Reshaping a minibinder against an HTH hxlR-type protein

The binder covers a largely hydrophobic surface of an HTH hxlR-type domain-containing protein from Candidatus Pacearchaeota. The surface spans helical stretches near both ends of the target chain and has charged residues along one edge.

Target sequence: MFWRYFMIFDTKEIFCIFQILLFLNKNKGKYNQMFRMTGVSHTTLQRALREPLDKRFIKKHNIGHMNVDYEITEKGKKLLEILFNLNEILR

Starting binder, 81 residues: QIKDKSIKLKIALKLYEILEDSDDKDEEEIREDTFRVIKENRPDVSDENVEKAVDLIMELYKENPDDVVAVILLFLLARVQ

Folding the sequences together gives this model.
């Protein structure tokens, strides 16, 4: 039930998650960089960051009290690799 | 080509059904059902390549069983740039 709701009604969030993973695959990034890059609301971006953080596809690195970098993990890089390969096979 | 997007969504929905019911199946049954779904919807893809896709899907399932459907749909809805 939750997954059906998530997929039907949260397509902006799903696209945002993918944009975040692609961005962080190339660079560490800060919240405001992702906000500007994705063009979504703060609410959408905050929701889009939750699942990748919870599942450890991305991680926070706290540089200072108000200074946080986000980066992709090896698990997240593997996810992107699998998705890319699957897309190539099933084009 | 017009059917390619519809076919990907159809595959994803059928894979969702297989994985939602997977608690009662062993890994070989899940692999066989996955192979069948892909081959039925994409008979143009060689058996060798369908097996590679099944391997990738099984890897996703083993790593993130509760999230694998979201990942597949994210892939299909987001469309890789």
């Amino acid at each position: 039930m939750f997954w059906r709701y998530f997929m039907i009604f949260d397509t902006k969030e799903i696209f945002c998650i993918f944009q975040i993973l692609l961005f962080l695959n190339k660079n560490k990034g800060k919240y405001n960089q992702m906000f500007r890059m994705t063009g979504v609301s703060h609410t959408t971006l905050q929701r889009a960051l939750r699942e990748p953080l919870d599942k450890r596809f991305i991680k926070k690195h706290n540089i200072g009290h108000m200074n946080v970098d986000y980066e992709i993990t090896e698990k997240g890089k593997k996810l992107l690799e699998i998705l890319f390969n699957l897309n190539e096979i099933l084009r | 080509q017009i059917k390619d997007k519809s076919i990907k969504l159809k595959i994803a929905l059928k894979l969702y059904e297989i994985l939602e019911d997977s608690d009662d199946k062993d890994e070989e049954e899940i692999r066989e059902d996955t192979f069948r779904v892909i081959k039925e919807n994409r008979p143009d893809v060689s058996d060798e390549n369908v097996e590679k896709a099944v391997d990738l899907i099984m890897e996703l399932y083993k790593e993130n069983p509760d999230d694998v459907v979201a990942v597949i749909l994210l892939f299909l809805l987001a469309r890789v740039q």

At the outset, binder helix 3 lies against target I82, N85, L86 and L90, while helix 4 covers I14, F15, I17, F18, L79 and L83 of the target. All structures and binding effects described here are computed, not measured. Each trial mutates the incumbent, the best binder so far, and is compared with it.

Trial 1. L9K, E59Q and N64F together are predicted to improve binding. In the loop before helix 4, N64 gives up a hydrogen bond to target K75, and the new phenyl ring settles against target F57, K75 and L79. In helix 3, Q59 still touches target I82 but lacks the glutamate's salt bridge to K78. Position 9, in helix 1, has no steady contact either way. The added nonpolar contact plausibly outweighs the lost polar ones, although the pose also shifts. This design becomes the incumbent.

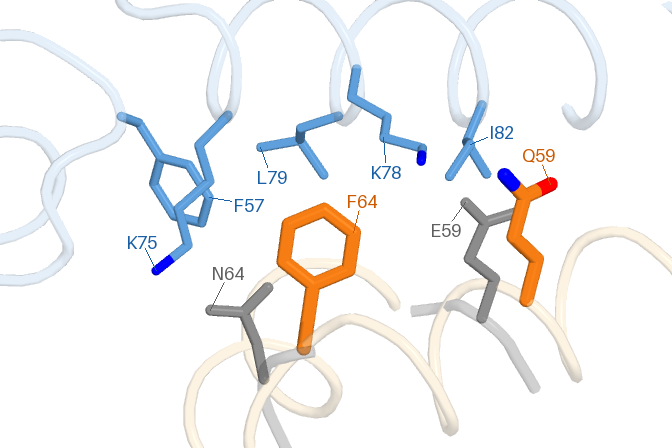
N64F and E59Q near target F57, K75, K78, L79 and I82, with old side chains gray, new ones orange and target residues blue. Each close-up shows one of several predicted models, with close polar atoms joined by dashes; the text counts only contacts that most of the models share.

Trial 2. With N49D and V80N, the design ranks about the same. D49 in helix 3 rests more fully on target I89, while the polar N80 in the binder's tail loses the valine's contacts with target F18 and N87. Gains and losses may cancel in the shifted pose, and the incumbent stays.

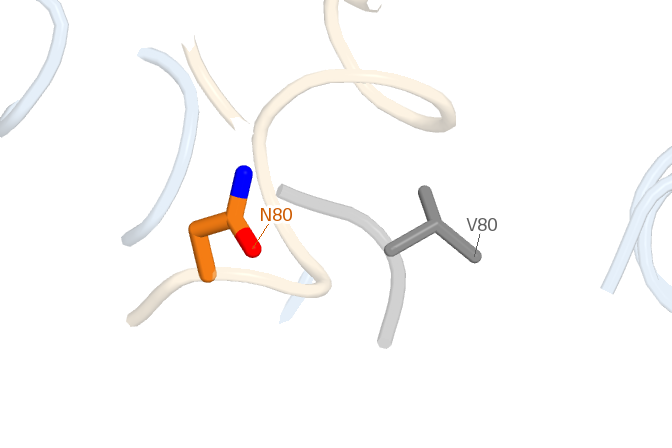
V80N, with the old binder laid onto the new pose and no target residue close enough to draw.

Trial 3. The combination of R42W, L74M, L76K and Q81T is predicted to be harmless. Loop residue W42 keeps a hydrogen bond to the backbone of target L90 and leans on that residue, but drops the bond to R91. In helix 4, M74 reaches target I17 and L21, whereas K76 leaves target L83. At the chain's end, T81 loses a faint contact with target N87. The pose moves without net benefit, so nothing is kept.

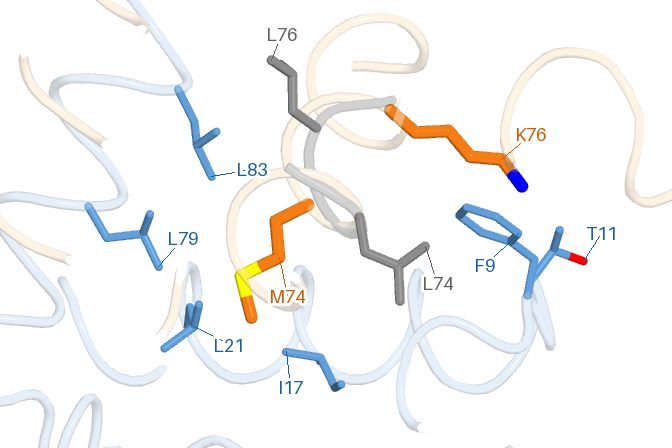
L74M and L76K near target I17, L21, L79 and L83, with the old binder laid onto the new pose.

Trial 4. Q1S, A70L, F75Y and L77M give a design that is superior by the score. In helix 4, L70 reaches target E51 and F57, and M77 meets target I14, where neither predecessor had a steady contact. As the pose shifts, the ring at 75 moves from target I14 to L86. The N-terminal S1 lets go of target R91. Fuller coverage by helix 4 is a likely explanation, and all four mutations carry forward.

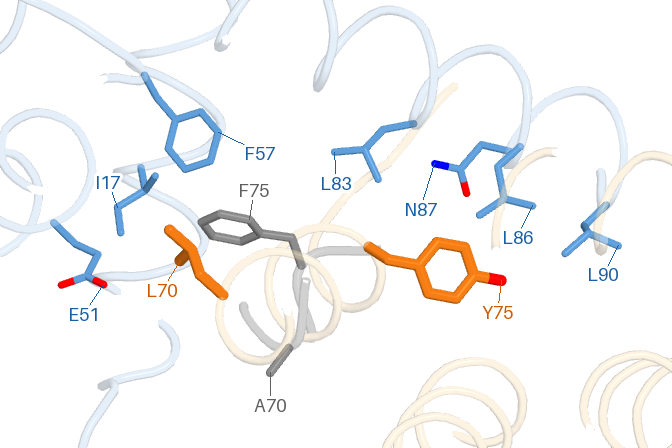
F75Y and A70L among target E51, F57, L83 and L86.

Trial 5. Y16Q with L56P ranks lower. In helix 1, Q16 exchanges an aromatic contact with target F2 for a glancing one with Y5. In helix 3, L56 spans target I82, N85 and L86, but proline retains only L86. Proline also lacks the backbone NH that a helix needs, so it may cost both contact and stability. The pair is discarded.

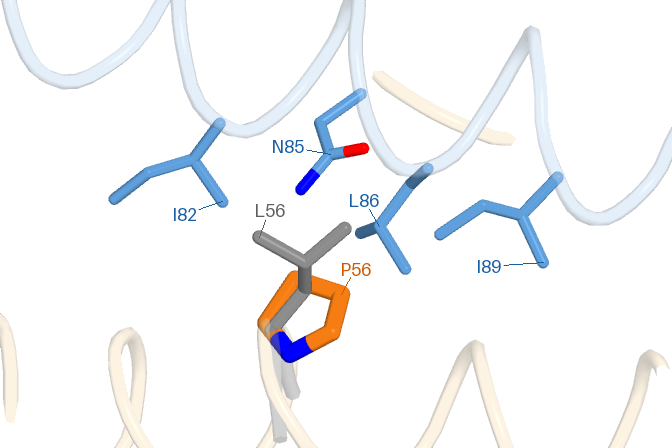
L56P beside target I82, N85, L86 and I89.

Trial 6. K9R, A12L, Q59Y and M77I leave the binder less likely to bind, by the model. In helix 1, R9 loses target F6 and L12 loses a light touch on F2. Y59 adds target K78 to I82, and I77 adds target F15 to I14. However, the pose shifts and binder L70 comes away from target E51 and F57, which may offset those additions. The incumbent stands.

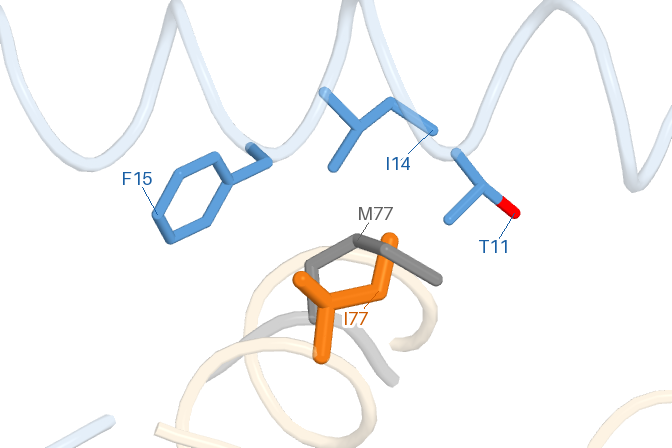
M77I next to target T11, I14 and F15.

Trial 7. A12M, F64W, D67T and L76Q are predicted to impair binding. W64 keeps the phenylalanine's partners and adds target I82. In the same loop, though, the uncharged T67 cannot maintain the aspartate's salt bridges to target K55 and K75. M12 and Q76 lose touch with target F2 and F6, respectively. The lost charge pairing is a reasonable suspect, although it is not isolated, and the set is dropped.

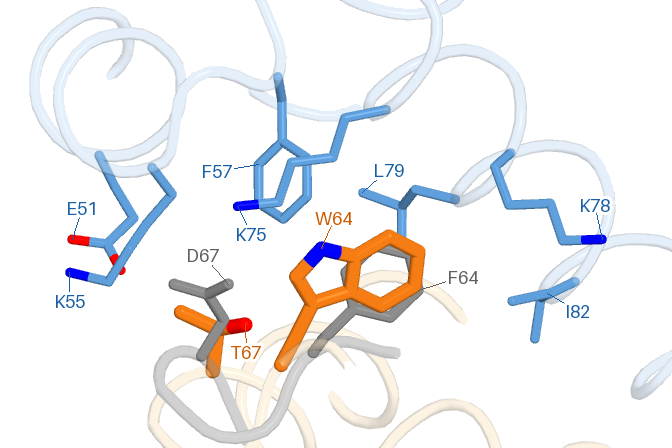
F64W and D67T near target E51, K55, F57, K75 and I82.

Trial 8. The design carrying Y16W, R42A, F64L and L73I is far inferior by the score. A42 cannot replace the arginine's hydrogen bonds to the backbone of target L90 and R91. L64 holds only target K75, losing F57, K78 and L79. W16 moves from target F2 to M7, and I73 in helix 4 also loses F2. Weakening both loops at once may account for the large drop and the altered pose. None is retained.

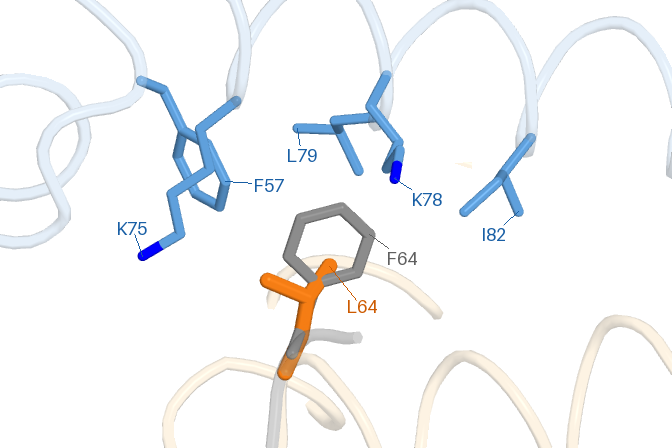
F64L facing target F57, K75, K78, L79 and I82.

Trial 9. V68L and A78I are predicted to be helpful. Just beyond helix 4, A78 touches only target F18, while the larger isoleucine also reaches L83, F84 and N87, apparently filling a mostly nonpolar space. Position 68 in helix 4 has no steady contact before or after. The contacts therefore point to I78, though an indirect effect of L68 remains possible. Both enter the incumbent.

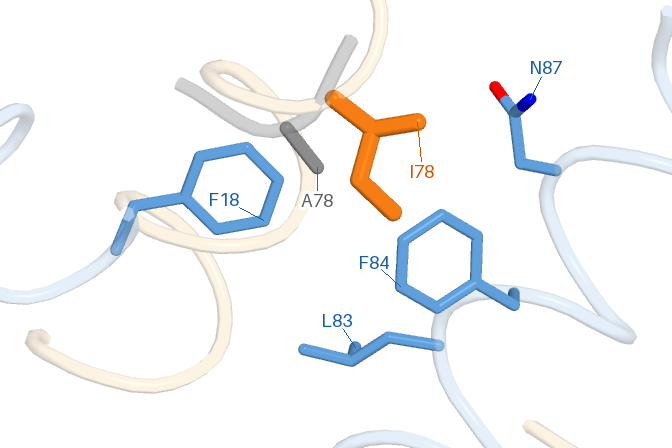
A78I among target F18, L83, F84 and N87.

Trial 10. Introducing Y16F and I72K is predicted to be harmful. F16 keeps target F2 and gains F6. In helix 4, I72 only grazes target F2, whereas K72 lies against target L79 and L83, and binder L73 loses target F6. Contacts alone do not explain the decline, but placing a charge beside leucines may be costly. The incumbent is unchanged.

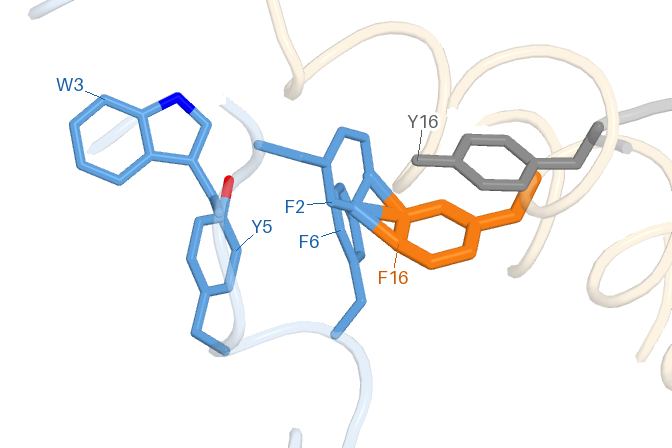
Y16F beside target F2, W3, Y5 and F6.

Trial 11. K9I, L13N and V71A make no clear difference to the score. In helix 1, I9 and N13 lose contact with target W3 and F2, respectively. In helix 4, V71 rests on target L79, while the smaller alanine merely brushes L79 and L83. These contacts seem to contribute little, but the mutations bring no gain and are left behind.

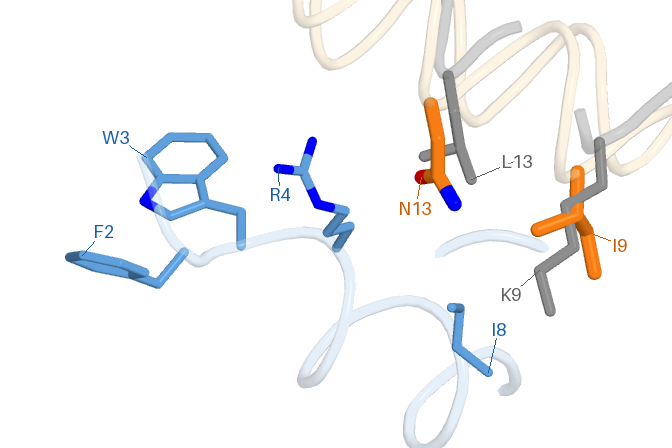
L13N and K9I near target F2, W3, R4 and I8.

Trial 12. Q59I, L60Q and F64Y rank much lower. I59 loses target I82, and its helix 3 neighbor Q60 keeps I82 but loses L83. Y64 retains only target K75, and binder D67 rests no longer on target K55. The glutamine amide and tyrosine hydroxyl may both be poorly suited to this nonpolar patch, though their effects cannot be separated. The incumbent remains.

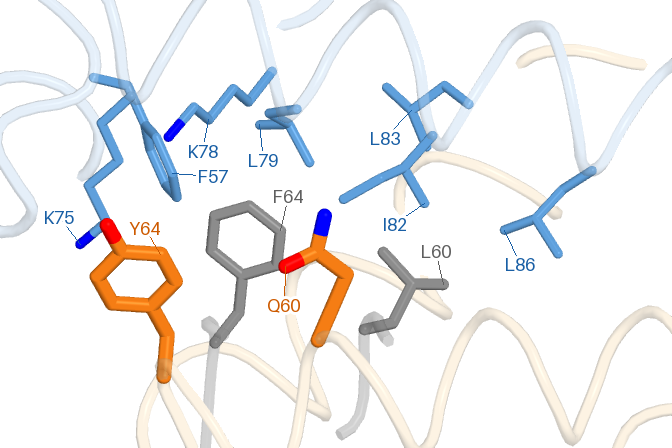
F64Y and L60Q near target F57, K75, L79, I82 and L83.

Trial 13. I38V with L74P is predicted to impair binding severely. Position 38 in helix 2 skims target L90 with either residue. L74 sits against target I17, F18 and L21, whereas proline makes no steady contact, and the pose shifts. Since methionine at 74 is tolerated in trial 3, the likely problem is proline's short reach and its distortion of helix 4. Neither mutation is kept.

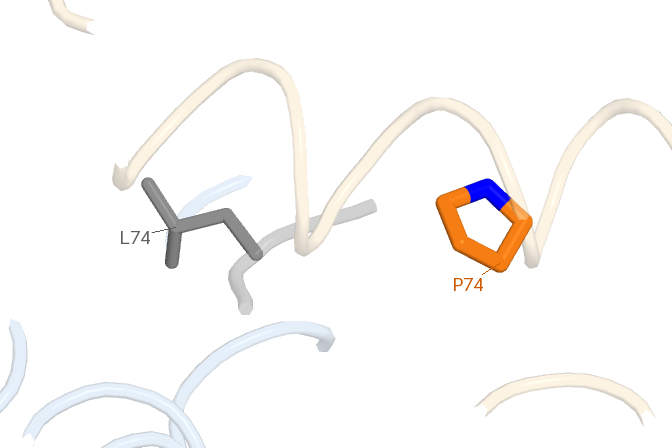
L74P, with the old binder laid onto the new pose and no target residue near enough to show.

Trial 14. By the model, K52V and L60Y make the binder far less likely to bind. V52 in helix 3 makes fuller contact with target I89. Y60 keeps target I82 but swaps L83 for L79. The pose shifts, binder L56 and Q59 both leave target I82, and binder K8 loses its hydrogen bond to target N87. The bulky ring may push helix 3 out of place. The pair is set aside.

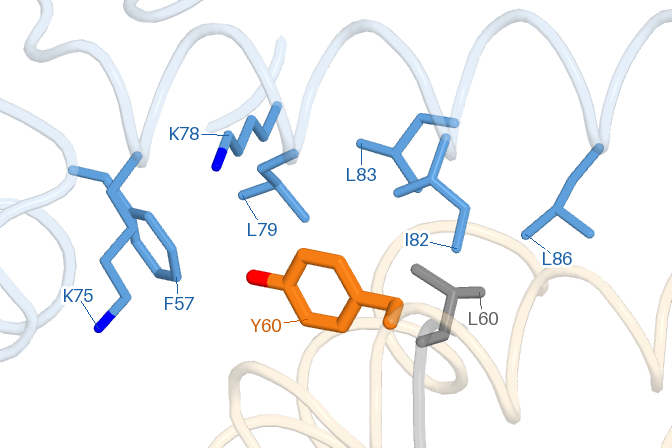
L60Y near target L79, I82, L83 and L86.

Trial 15. The design with T34V and L73Q ranks higher. Q73 preserves the leucine's contacts with target F6, F9 and I14 and adds a hydrogen bond to the backbone of F9. Nearby, binder L70 gains target F9 and I17. Position 34 in helix 2 has no steady target contact in either form. An amide that finds a backbone partner without sacrificing packing may explain the gain, though V34 could act through the fold. This becomes the incumbent.

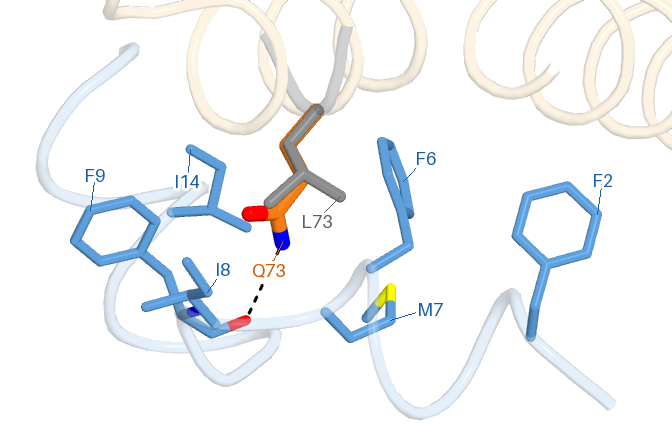
L73Q beside target F6, F9 and I14.

Trial 16. Q59F, F64E and I78W are predicted to be very harmful. F59 adds target K78 to I82, and W78 touches the same target residues as the isoleucine. E64, however, loses target F57, K75 and L79 and forms no steady salt bridge despite the nearby lysines. Binder D67 also loses its packing against target K55. Removing the ring at 64 is a plausible cause, and the incumbent stays.

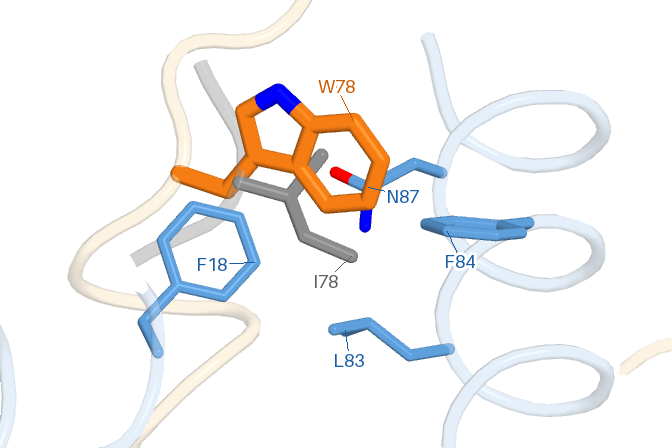
I78W among target F18, L83, F84 and N87.

The best design comes from trial 15. It carries Q1S, L9K, T34V, E59Q, N64F, V68L, A70L, L73Q, F75Y, L77M and A78I, ranks far higher than the start, and has a confidently predicted interface.

Final binder: SIKDKSIKKKIALKLYEILEDSDDKDEEEIREDVFRVIKENRPDVSDENVEKAVDLIMQLYKEFPDDLVLVIQLYLMIRVQ

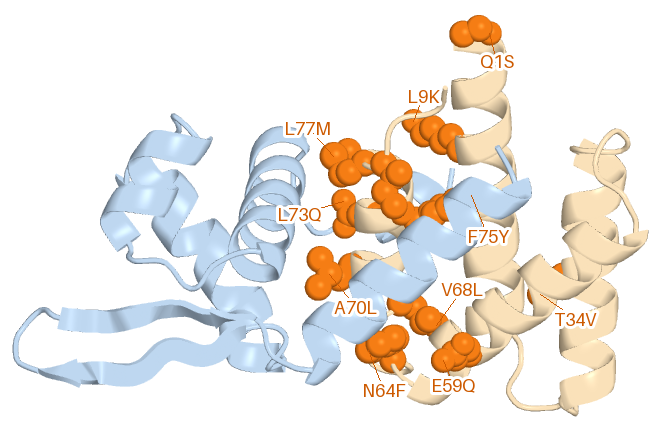
The final complex, with the target pale blue, the binder pale orange and side chains that differ from the start as orange spheres.

For this target, the predictions favor broad hydrophobic coverage, with the caveat that every mutation is tested in company. Binder helix 3 suits leucines at 56 and 60, against target I82, L83 and L86. Phenylalanine at 64 covers target F57, K75 and L79, and every design replacing it ranks lower. Helix 4 and the tail favor sizable, mostly nonpolar residues: L70, L74 and M77 over the target's F9 to L21 stretch, and Y75 and I78 around target L83 and N87.

Polar groups are favored where they have a definite partner: binder Q73 with the backbone of target F9, D67 with target K55 and K75, R42 with the backbone of target L90 and R91, and K8 with target N87. The predictions argue against proline in the contact helices, glutamine or tyrosine at 60, lysine at 72, and extra bulk that displaces neighboring contacts.